How does an antibody grip a surface where exposed hydrophobic side chains sit right beside lysines and carboxylates? Covering the greasy groups pays, but stripping water from the neighbouring charges costs. That was the problem posed by this site on the target, a protein designated glutathione peroxidase.

The target sequence: MAVKDLVNNSIDENTVTIFSKSWCPHCKAAKALFEAKYPDVQKKIFELDLMDEGAEIQNYLYEKTGQRTVPNVFVKKEHIGGNDDTQAANKSGKLQTLINA

The starting antibody Fv: VH: QVQLVQSGAEVKKPGSSVKVSCKASGYSKTGNTISWVRQAPGQGLEWIGGIHLGTGGTNYNAKFQGRVTITVDKSTTTAYMELSSLRSEDTAVYFCARVVMGSAGIKDAVWGQGTTVTVSS VL: DIQMTQSPSSLSASVGDRVTITCKASQSIYYYLAWYQQKPGKAPKFLIYAAHKRQSGVPDRFSGSGSGTDFTLTISSLQPEDFATYFCQQLMSPPPTFGQGTKLEIK

The two are predicted to dock like this:
């Protein structure tokens, strides 16, 4: 299975897609935000440290977005960024606007 | 389904080392964590460290940094914890636990039966 | 390190009682908290994860609640097999520290 297809299809098919590592506190904070504010929204979460393809996915995400780091967050196909970007997008109302559109 | 079987009890002298094994029996998947936790007589639980089965990455409680080494042999599905420079205060039951991670954090933990380590002169 | 403080240290109760045990984190751990049950001479048994989700096979008289820093474990109607020591554990940040335990004894 091509990693590109996995990543792109998941972003296209889900309202929220988060590329995460299970031990990462910043990833945990981002996931907690969506659980608290948008518990019923369709989400797909990849724990890259628990997947054989994890490193290859992360390399493709870097090619796609310029971001090497986790969490790597997408909402309604739009690249939001990392945890700081996600928290800021929540505070500004951008996440709500994207999700409700 | 998954069971963890630990090596037998150990009696050690101060200054020596102990190596406890933890073998997964039954079917198990890679990509999870083996954690080591100890419990001194009549005391609570103290996390020692862990190893990620997929990456081999280790994390240690700073209290044990420099005295503990955690390893895994993937071919035998066996994790090991070695504690050196033993003191009487290291007398405890040592547990391994296989932690299954999910998107909402830990979603399962299966514990070994425990290994009693007694450190006495 | 994130410190976990449990209350009470011990508790006496009768079969049929409702029991509440609390756990307080020194900083926010969101919902990354687990509860364990331990009987004398045995390994801990995993009860609750993500603060409120019961592990498979755990009776529904056990419930967890809370988020942030303040968490509770409730046993709605005590059974004879519930007399044990209960521990919380934070799983937000290494090291994943435990509370000191709450010993639940028969009255």
């Amino acid at each position: 299975m091509a990693v590109k297809d996995l990543v792109n299809n998941s972003i296209d098919e889900n309202t929220v897609t988060i590329f995460s590592k299970s031990w990462c506190p910043h990833c945990k904070a981002a996931k907690a935000l969506f659980e608290a504010k948008y518990p019923d929204v369709q989400k797909k979460i990849f724990e890259l440290d628990l997947m054989d393809e994890g490193a290859e996915i992360q390399n493709y995400l870097y090619e796609k977005t310029g971001q090497r780091t986790v969490p790597n967050v997408f909402v309604k196909k739009e690249h939001i960024g990392g945890n700081d970007d996600t928290q800021a997008a929540n505070k500004s109302g951008k996440l709500q606007t994207l999700i409700n559109a | 389904q998954v069971q963890l079987v630990q090596s037998g009890a150990e009696v050690k002298k101060p200054g020596s080392s102990v190596k406890v094994s933890c073998k997964a029996s039954g079917y198990s998947k890679t990509g999870n964590t083996i954690s080591w936790v100890r419990q001194a007589p009549g005391q609570g639980l103290e996390w020692i460290g862990g190893i990620h089965l997929g990456t081999g990455g280790t994390n240690y409680n700073a209290k044990f940094q420099g005295r503990v080494t955690i390893t895994v042999d993937k071919s035998t599905t066996t994790a090991y914890m070695e504690l050196s420079s033993l003191r009487s205060e290291d007398t405890a039951v040592y547990f391994c636990a296989r932690v299954v991670m999910g998107s909402a954090g830990i979603k399962d933990a299966v514990w070994g039966q425990g290994t009693t380590v007694t450190v006495s002169s | 390190d994130i410190q976990m403080t449990q209350s009470p240290s011990s508790l006496s109760a009768s079969v049929g009682d409702r029991v509440t045990i609390t756990c307080k984190a020194s900083q926010s751990i969101y919902y990354y908290l687990a509860w364990y049950q331990q009987k004398p001479g045995k390994a801990p048994k995993f009860l609750i994860y993500a603060a409120h989700k019961r592990q498979s096979g755990v009776p529904d008289r056990f419930s967890g609640s809370g988020s942030g820093t303040d968490f509770t474990l409730t046993i709605s109607s005590l059974q004879p097999e519930d007399f044990a020591t209960y521990f919380c554990q934070q799983l937000m940040s290494p090291p994943p520290t435990f509370g000191q335990g709450t010993k639940l004894e028969i009255k």

Every verdict on binding here came from assessing predicted interfaces, so structures and outcomes alike were computed rather than measured. I'll mark heavy-chain residues H: and light-chain residues L:, leaving target residues unprefixed, with numbering sequential along each chain instead of following an antibody scheme. In each trial, a script made substitutions in the best design so far, the parent sequence.

Trial 1 changed H:Gly54 to Val, H:Gly57 to Glu and L:Met92 to Phe, and the computed call was no real difference. In CDR-L3, phenylalanine did what methionine had done, resting against Pro25 and Lys28 while its backbone hydrogen-bonded to that lysine. In CDR-H2, where neither glycine had held the target, the valine only grazed Leu50 and Asp52, and the glutamate found no partner. The starting design remained the parent sequence.

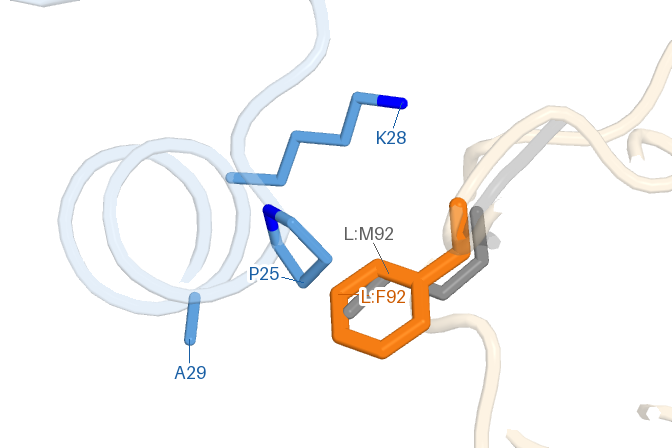
L:Met92 to Phe beside Pro25, Lys28 and Ala29, with the old side chain gray, the new one orange and target residues blue. The close-ups each come from a single predicted structure, whose polar contacts are dashed; the description keeps to bonds found in a majority of the models.

Trial 2, H:Gly54 to Val, H:Ala104 to Phe and L:Met92 to Phe, likely disfavored complex formation in the model. The antibody could not be placed reliably, so there were no new contacts to read. Since the other two substitutions had just been tolerated, suspicion fell on the ring at H:104 in CDR-H3, where alanine had made no stable contact, though it was not tested alone.

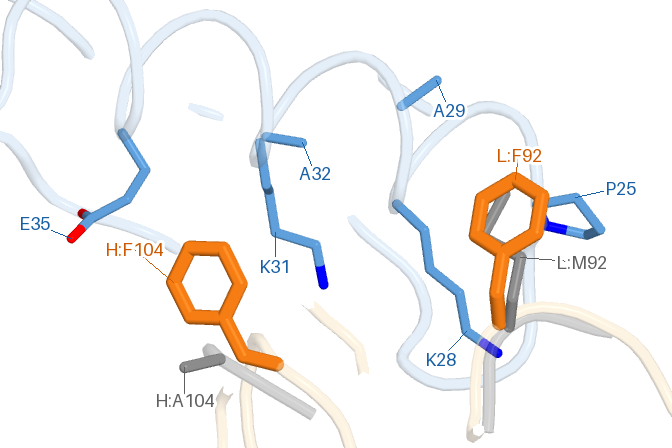
L:Met92 to Phe and H:Ala104 to Phe, with Pro25, Lys28, Lys31 and Glu35 among the target residues.

Trial 3 combined H:Gly31 to Tyr, H:Met101 to Tyr, H:Gly102 to Arg and L:Met92 to Ile, which probably impaired binding, and by a large predicted margin. H:Met101 had brushed Ser22 and Leu50, H:Gly102 had skimmed Glu47, and L:Met92 had covered Pro25 and Lys28. Replacing glycines with large residues may have crowded or reshaped the loops, but no dependable pose emerged to show it.

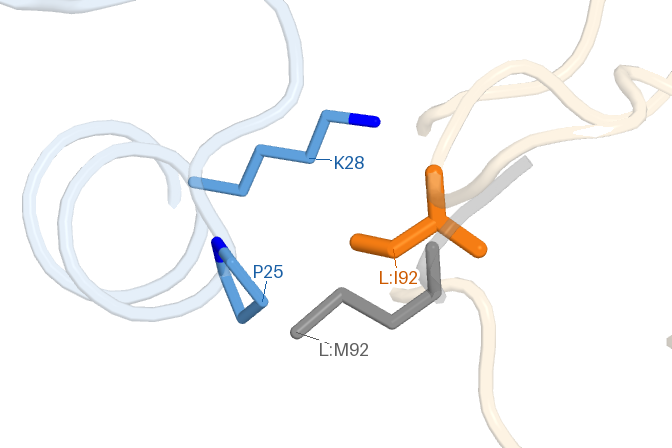
L:Met92 to Ile next to Pro25 and Lys28.

Trial 4 made H:Gly31 to Lys, H:Met101 to Tyr, H:Ser103 to Lys and H:Ile106 to Val. So here was the deal with this variant: it was predicted to bind worse. Of these residues, only H:Ser103 had been firmly engaged, lying against Ile45 on the target's strand and hydrogen-bonding to Lys31 through its backbone. A lysine there might have been repelled by Lys31, although the new arrangement was too uncertain to tell.

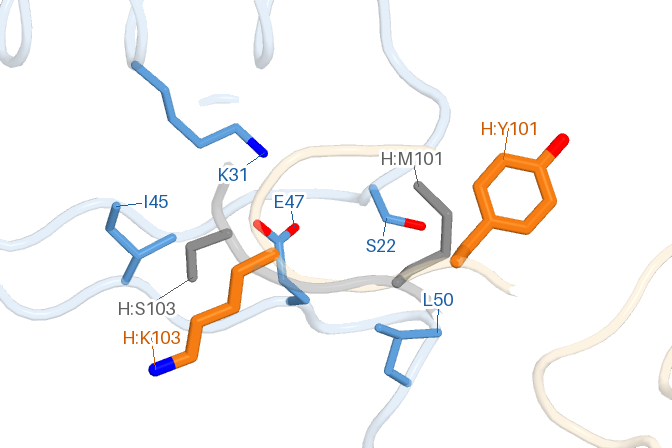
H:Ser103 to Lys and H:Met101 to Tyr, with Ser22, Lys31, Ile45, Glu47 and Leu50.

Trial 5 brought H:Met101 to Val, H:Ser103 to Glu, L:Tyr31 to Thr and L:His52 to Ser, and the predicted call was worse. It removed a CDR-L1 ring that had lain across Ala32 and Glu35 on the target's helix, and introduced a charge where serine had met Ile45. Either could have hurt, but without a trustworthy pose the cause stayed open.

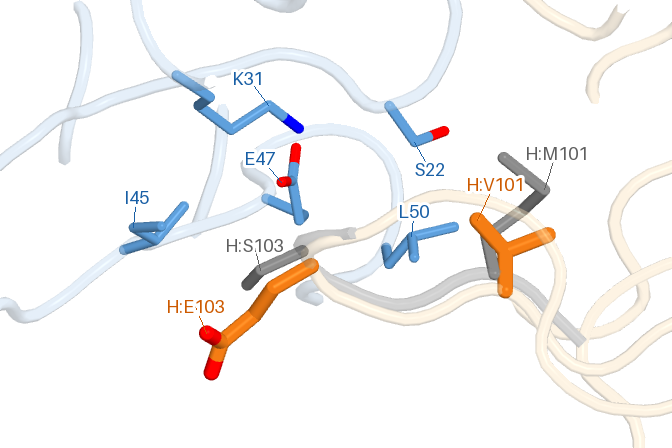
H:Ser103 to Glu and H:Met101 to Val, with Ser22, Lys31, Ile45, Glu47 and Leu50.

Trial 6, H:His52 to Val and H:Gly54 to Val, likely favored complex formation, and the predicted gain was large. The histidine had hardly reached Asp49 and Leu50, and the glycine had held nothing. Now H:Val52 packed against Leu50 and H:Val54 against Met51. Elsewhere, H:Met101 settled onto Leu50, and L:Pro94 and L:Pro96 onto Trp23, although L:Met92 lost its backbone hydrogen bond to Lys28.

Compact hydrophobic side chains apparently let CDR-H2 close over this greasy patch. H:Val54 had brought no gain in its earlier company, which suggested that position 52, or the pairing, mattered. Both valines entered the parent sequence.

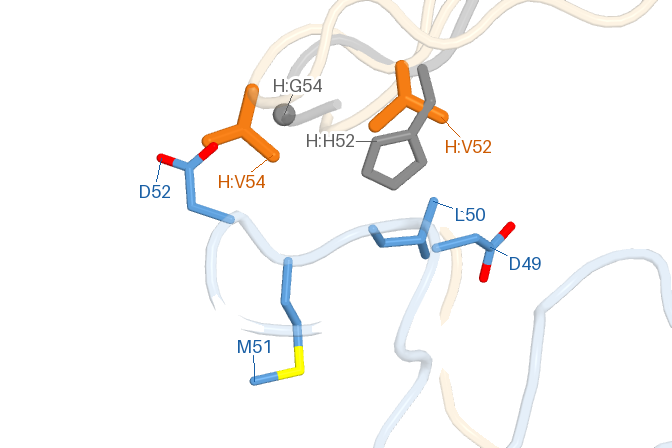
H:His52 to Val and H:Gly54 to Val near Asp49, Leu50, Met51 and Asp52, with the old binder laid onto the new pose.

Trial 7, L:Met92 to Asp and L:Pro94 to Ala, probably impaired binding, severely so in the prediction. The methionine had packed against Pro25 and Lys28, and the proline against Trp23. No reliable complex was obtained, so I can only infer that losing nonpolar surface outweighed any attraction between aspartate and Lys28.

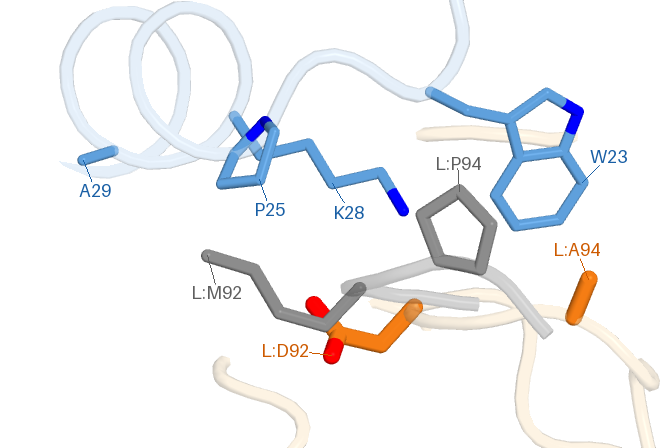
L:Met92 to Asp and L:Pro94 to Ala, with Trp23, Pro25, Lys28 and Ala29.

Trial 8 changed L:Tyr31 to Leu and L:Leu91 to Asp. The deal with this variant was that it was expected to bind about the same. Leucine kept the tyrosine's contact with Glu35 but lost Ala32, while aspartate kept position 91's backbone hydrogen bond to Lys28 and added a salt bridge. Perhaps gain and loss cancelled, or perhaps both were small. Neither substitution was carried forward.

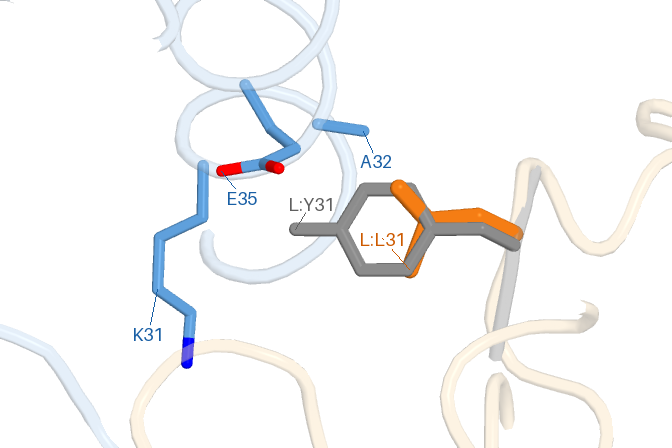
L:Tyr31 to Leu beside Lys31, Ala32 and Glu35.

For trial 9, L:Tyr31 to Ile and L:Pro94 to His, the computed call was worse. Isoleucine likewise held Glu35 and let go of Ala32. Histidine stayed against Trp23, as proline had, and added a hydrogen bond to it. Meanwhile L:Lys53 formed a salt bridge with Glu35, and H:Val54 reached Asp52. Given those gains, the contacts did not readily explain the decline.

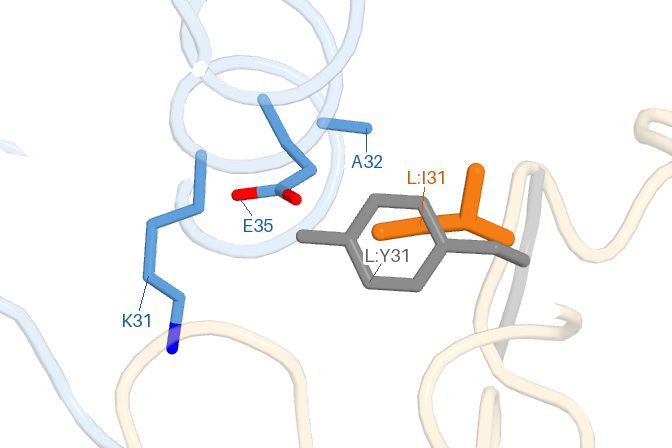
L:Tyr31 to Ile beside Lys31, Ala32 and Glu35.

Trial 10, H:Val52 to Arg and L:Met92 to Phe, likely disfavored the modelled complex. Arginine preserved the Leu50 contact and made a salt bridge with Asp49, and phenylalanine kept methionine's packing while recovering the backbone bond to Lys28. Since that phenylalanine had been tolerated in trial 1, arginine was the likelier liability. Its salt bridge may not have repaid the cost of confining a long, charged side chain beside Leu50.

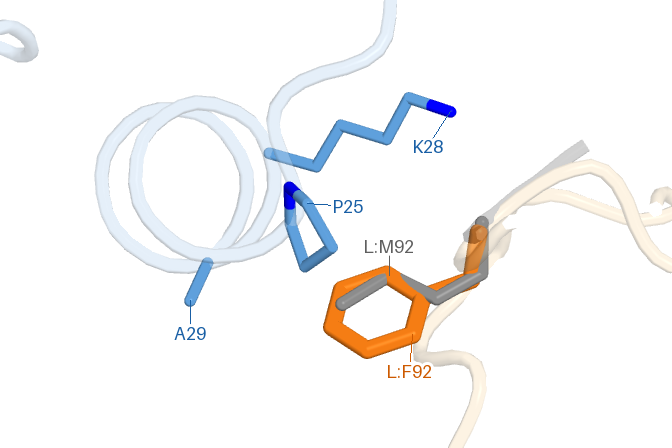
L:Met92 to Phe with Pro25, Lys28 and Ala29.

Trial 11, H:Val52 to Phe and H:Asn59 to Gln, probably impaired binding, according to the prediction. The ring touched Trp23 as well as Leu50, and glutamine leaned on Trp23, which asparagine had scarcely met. CDR-H3 also gained contacts with Ser22 and Glu47. None of that accounted for the loss, though it was again consistent with a preference for something compact at H:52.

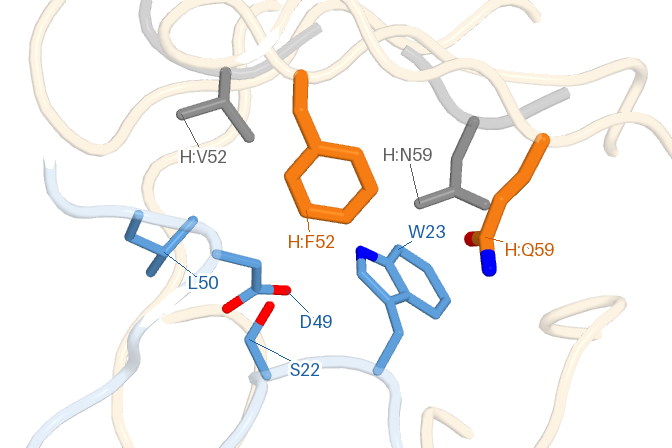
H:Val52 to Phe and H:Asn59 to Gln, with Ser22, Trp23, Asp49 and Leu50.

Trial 12 combined H:Val100 to Tyr, H:Ser103 to Glu, L:Tyr31 to Ser and L:Met92 to Phe. Here was the deal: predicted binding was worse. Position H:100 remained without a partner, the glutamate still lay against Ile45, and the phenylalanine still covered Pro25 and Lys28. But L:Ser31 gave up both Ala32 and Glu35, and L:Pro96 came off Trp23. Lost packing was a plausible cause, as was an added negative charge near Glu47.

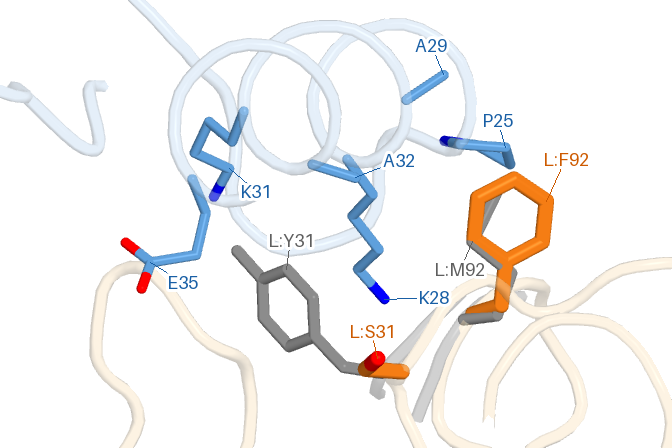
L:Met92 to Phe and L:Tyr31 to Ser, with Pro25, Lys28, Ala32 and Glu35 among the target residues.

Trial 13 made H:Gly57 to Glu, H:Val100 to Tyr, L:Pro94 to Thr and L:Pro96 to Tyr, and the predicted call was better. Both proline replacements stayed against Trp23, and L:Tyr96 added a hydrogen bond to Lys28. A ring with a polar tip plausibly suited that pair of neighbours. H:Thr55 also gained a hydrogen bond to the Asp49 backbone, while H:Asn32 met Leu50 and H:Val54 met Asp52.

H:Tyr100, however, made no lasting contact, and H:Glu57 sat near the like charge of Asp49, so not every substitution necessarily helped. All four joined the parent sequence.

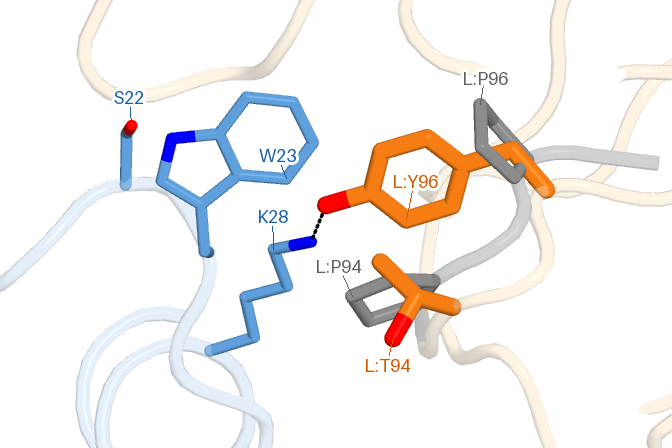
L:Pro96 to Tyr and L:Pro94 to Thr, with Ser22, Trp23 and Lys28.

Trial 14, H:Val54 to Ile, H:Thr55 to Met, H:Ser103 to Trp and L:Tyr96 to Ser, likely disfavored complex formation in the model. Isoleucine reproduced valine's contacts. Methionine traded the hydrogen bond to the Asp49 backbone for simple packing, and tryptophan did the same with a bond that serine had been making to Glu47. L:Ser96 reached neither Trp23 nor Lys28. Added bulk seemingly could not make up for these specific interactions.

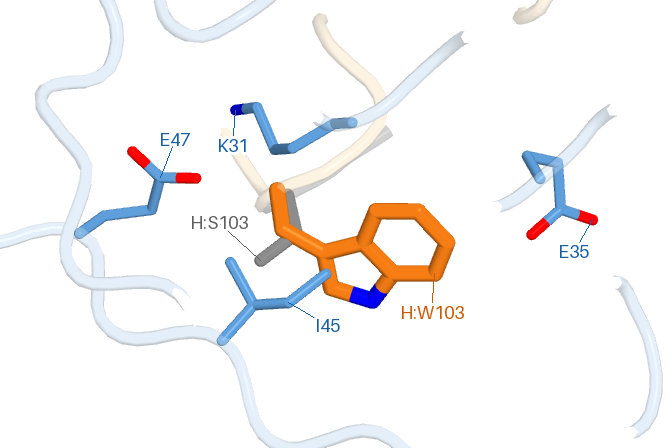
H:Ser103 to Trp among Lys31, Glu35, Ile45 and Glu47.

Trial 15, H:Ala104 to Leu, H:Gly105 to Tyr and L:Met92 to Phe, probably improved binding, as computed. Two previously unengaged CDR-H3 positions found partners: leucine packed against Ile45, and tyrosine hydrogen-bonded to Glu35. H:Met101 gained Ser22 and Trp23, while H:Asn32 left Leu50 and H:Val54 left Met51 and Asp52. Because L:Phe92 merely matched methionine's contacts, the CDR-H3 pair seemed the likelier source of the gain. All three passed into the parent sequence.

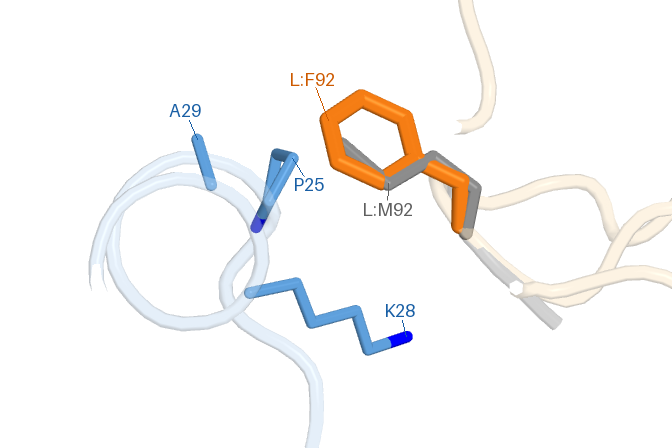
L:Met92 to Phe alongside Pro25, Lys28 and Ala29.

Trial 16 changed H:Thr33 to Ile and H:Met101 to Val. The deal with this variant was that it was predicted to bind better. In CDR-H1, isoleucine reached Leu50 where threonine had made no stable contact, and the valine also met Leu50, in place of methionine's Ser22 and Trp23. H:Tyr105 lost its bond to Glu35, so enclosing the leucine with branched hydrophobic groups may have been worth more than that polar contact. Both substitutions were kept.

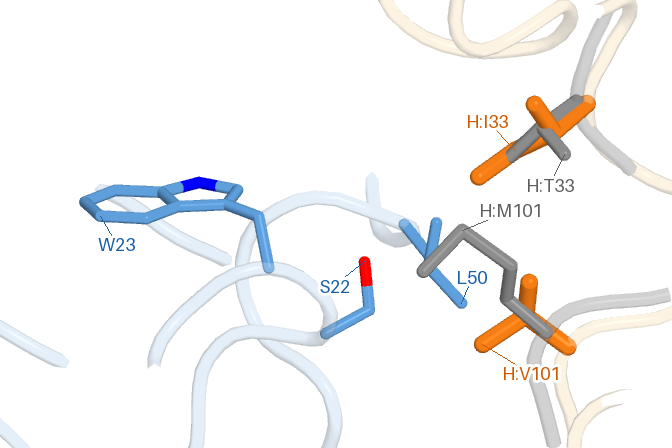
H:Met101 to Val and H:Thr33 to Ile, with Ser22, Trp23 and Leu50.

That gave the best design, which carried the substitutions of trials 6, 13, 15 and 16. Its interface was modelled with confidence, and it was predicted to bind far better than the start.

Its sequence: VH: QVQLVQSGAEVKKPGSSVKVSCKASGYSKTGNIISWVRQAPGQGLEWIGGIVLVTGETNYNAKFQGRVTITVDKSTTTAYMELSSLRSEDTAVYFCARVYVGSLYIKDAVWGQGTTVTVSS VL: DIQMTQSPSSLSASVGDRVTITCKASQSIYYYLAWYQQKPGKAPKFLIYAAHKRQSGVPDRFSGSGSGTDFTLTISSLQPEDFATYFCQQLFSTPYTFGQGTKLEIK

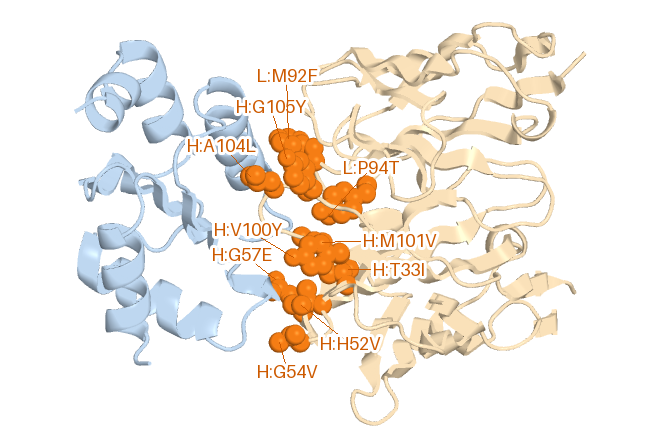
The whole final complex, with the target pale blue, the binder pale orange and the side chains that differ from the start as orange spheres.

So what did this target want? The predictions favored compact, branched hydrophobic side chains around Leu50, supplied by H:Ile33, H:Val52 and H:Val101. Beside them, H:Thr55 covered Leu50 and Met51 and hydrogen-bonded to the Asp49 backbone, while H:Glu57 bonded to Trp23 despite the nearby charge of Asp49. At Ile45, they favored a small H:Ser103, its backbone bonded to Lys31, next to an aliphatic H:Leu104 that also reached Glu35.

Along the helix, they favored aromatic rings: L:Tyr30 and L:Tyr31 over Ala29, Ala32 and Glu35, and L:Phe92 over Pro25 and Lys28, where methionine made the same contacts. Lys28 was the polar anchor, bonded by L:Tyr96 and the backbones of L:Leu91 and L:Phe92, with L:Tyr32 holding its main chain.

They disfavored designs with arginine or phenylalanine at H:52, charge or bulk at H:103, small polar residues at L:31 or L:96, or less nonpolar surface at L:92 and L:94. Because substitutions always came in groups, each of those preferences remained an inference. Overall, an added salt bridge was no guarantee of improvement, and the predictions favored snug hydrophobic packing that left Lys28 and Lys31 with hydrogen-bond partners.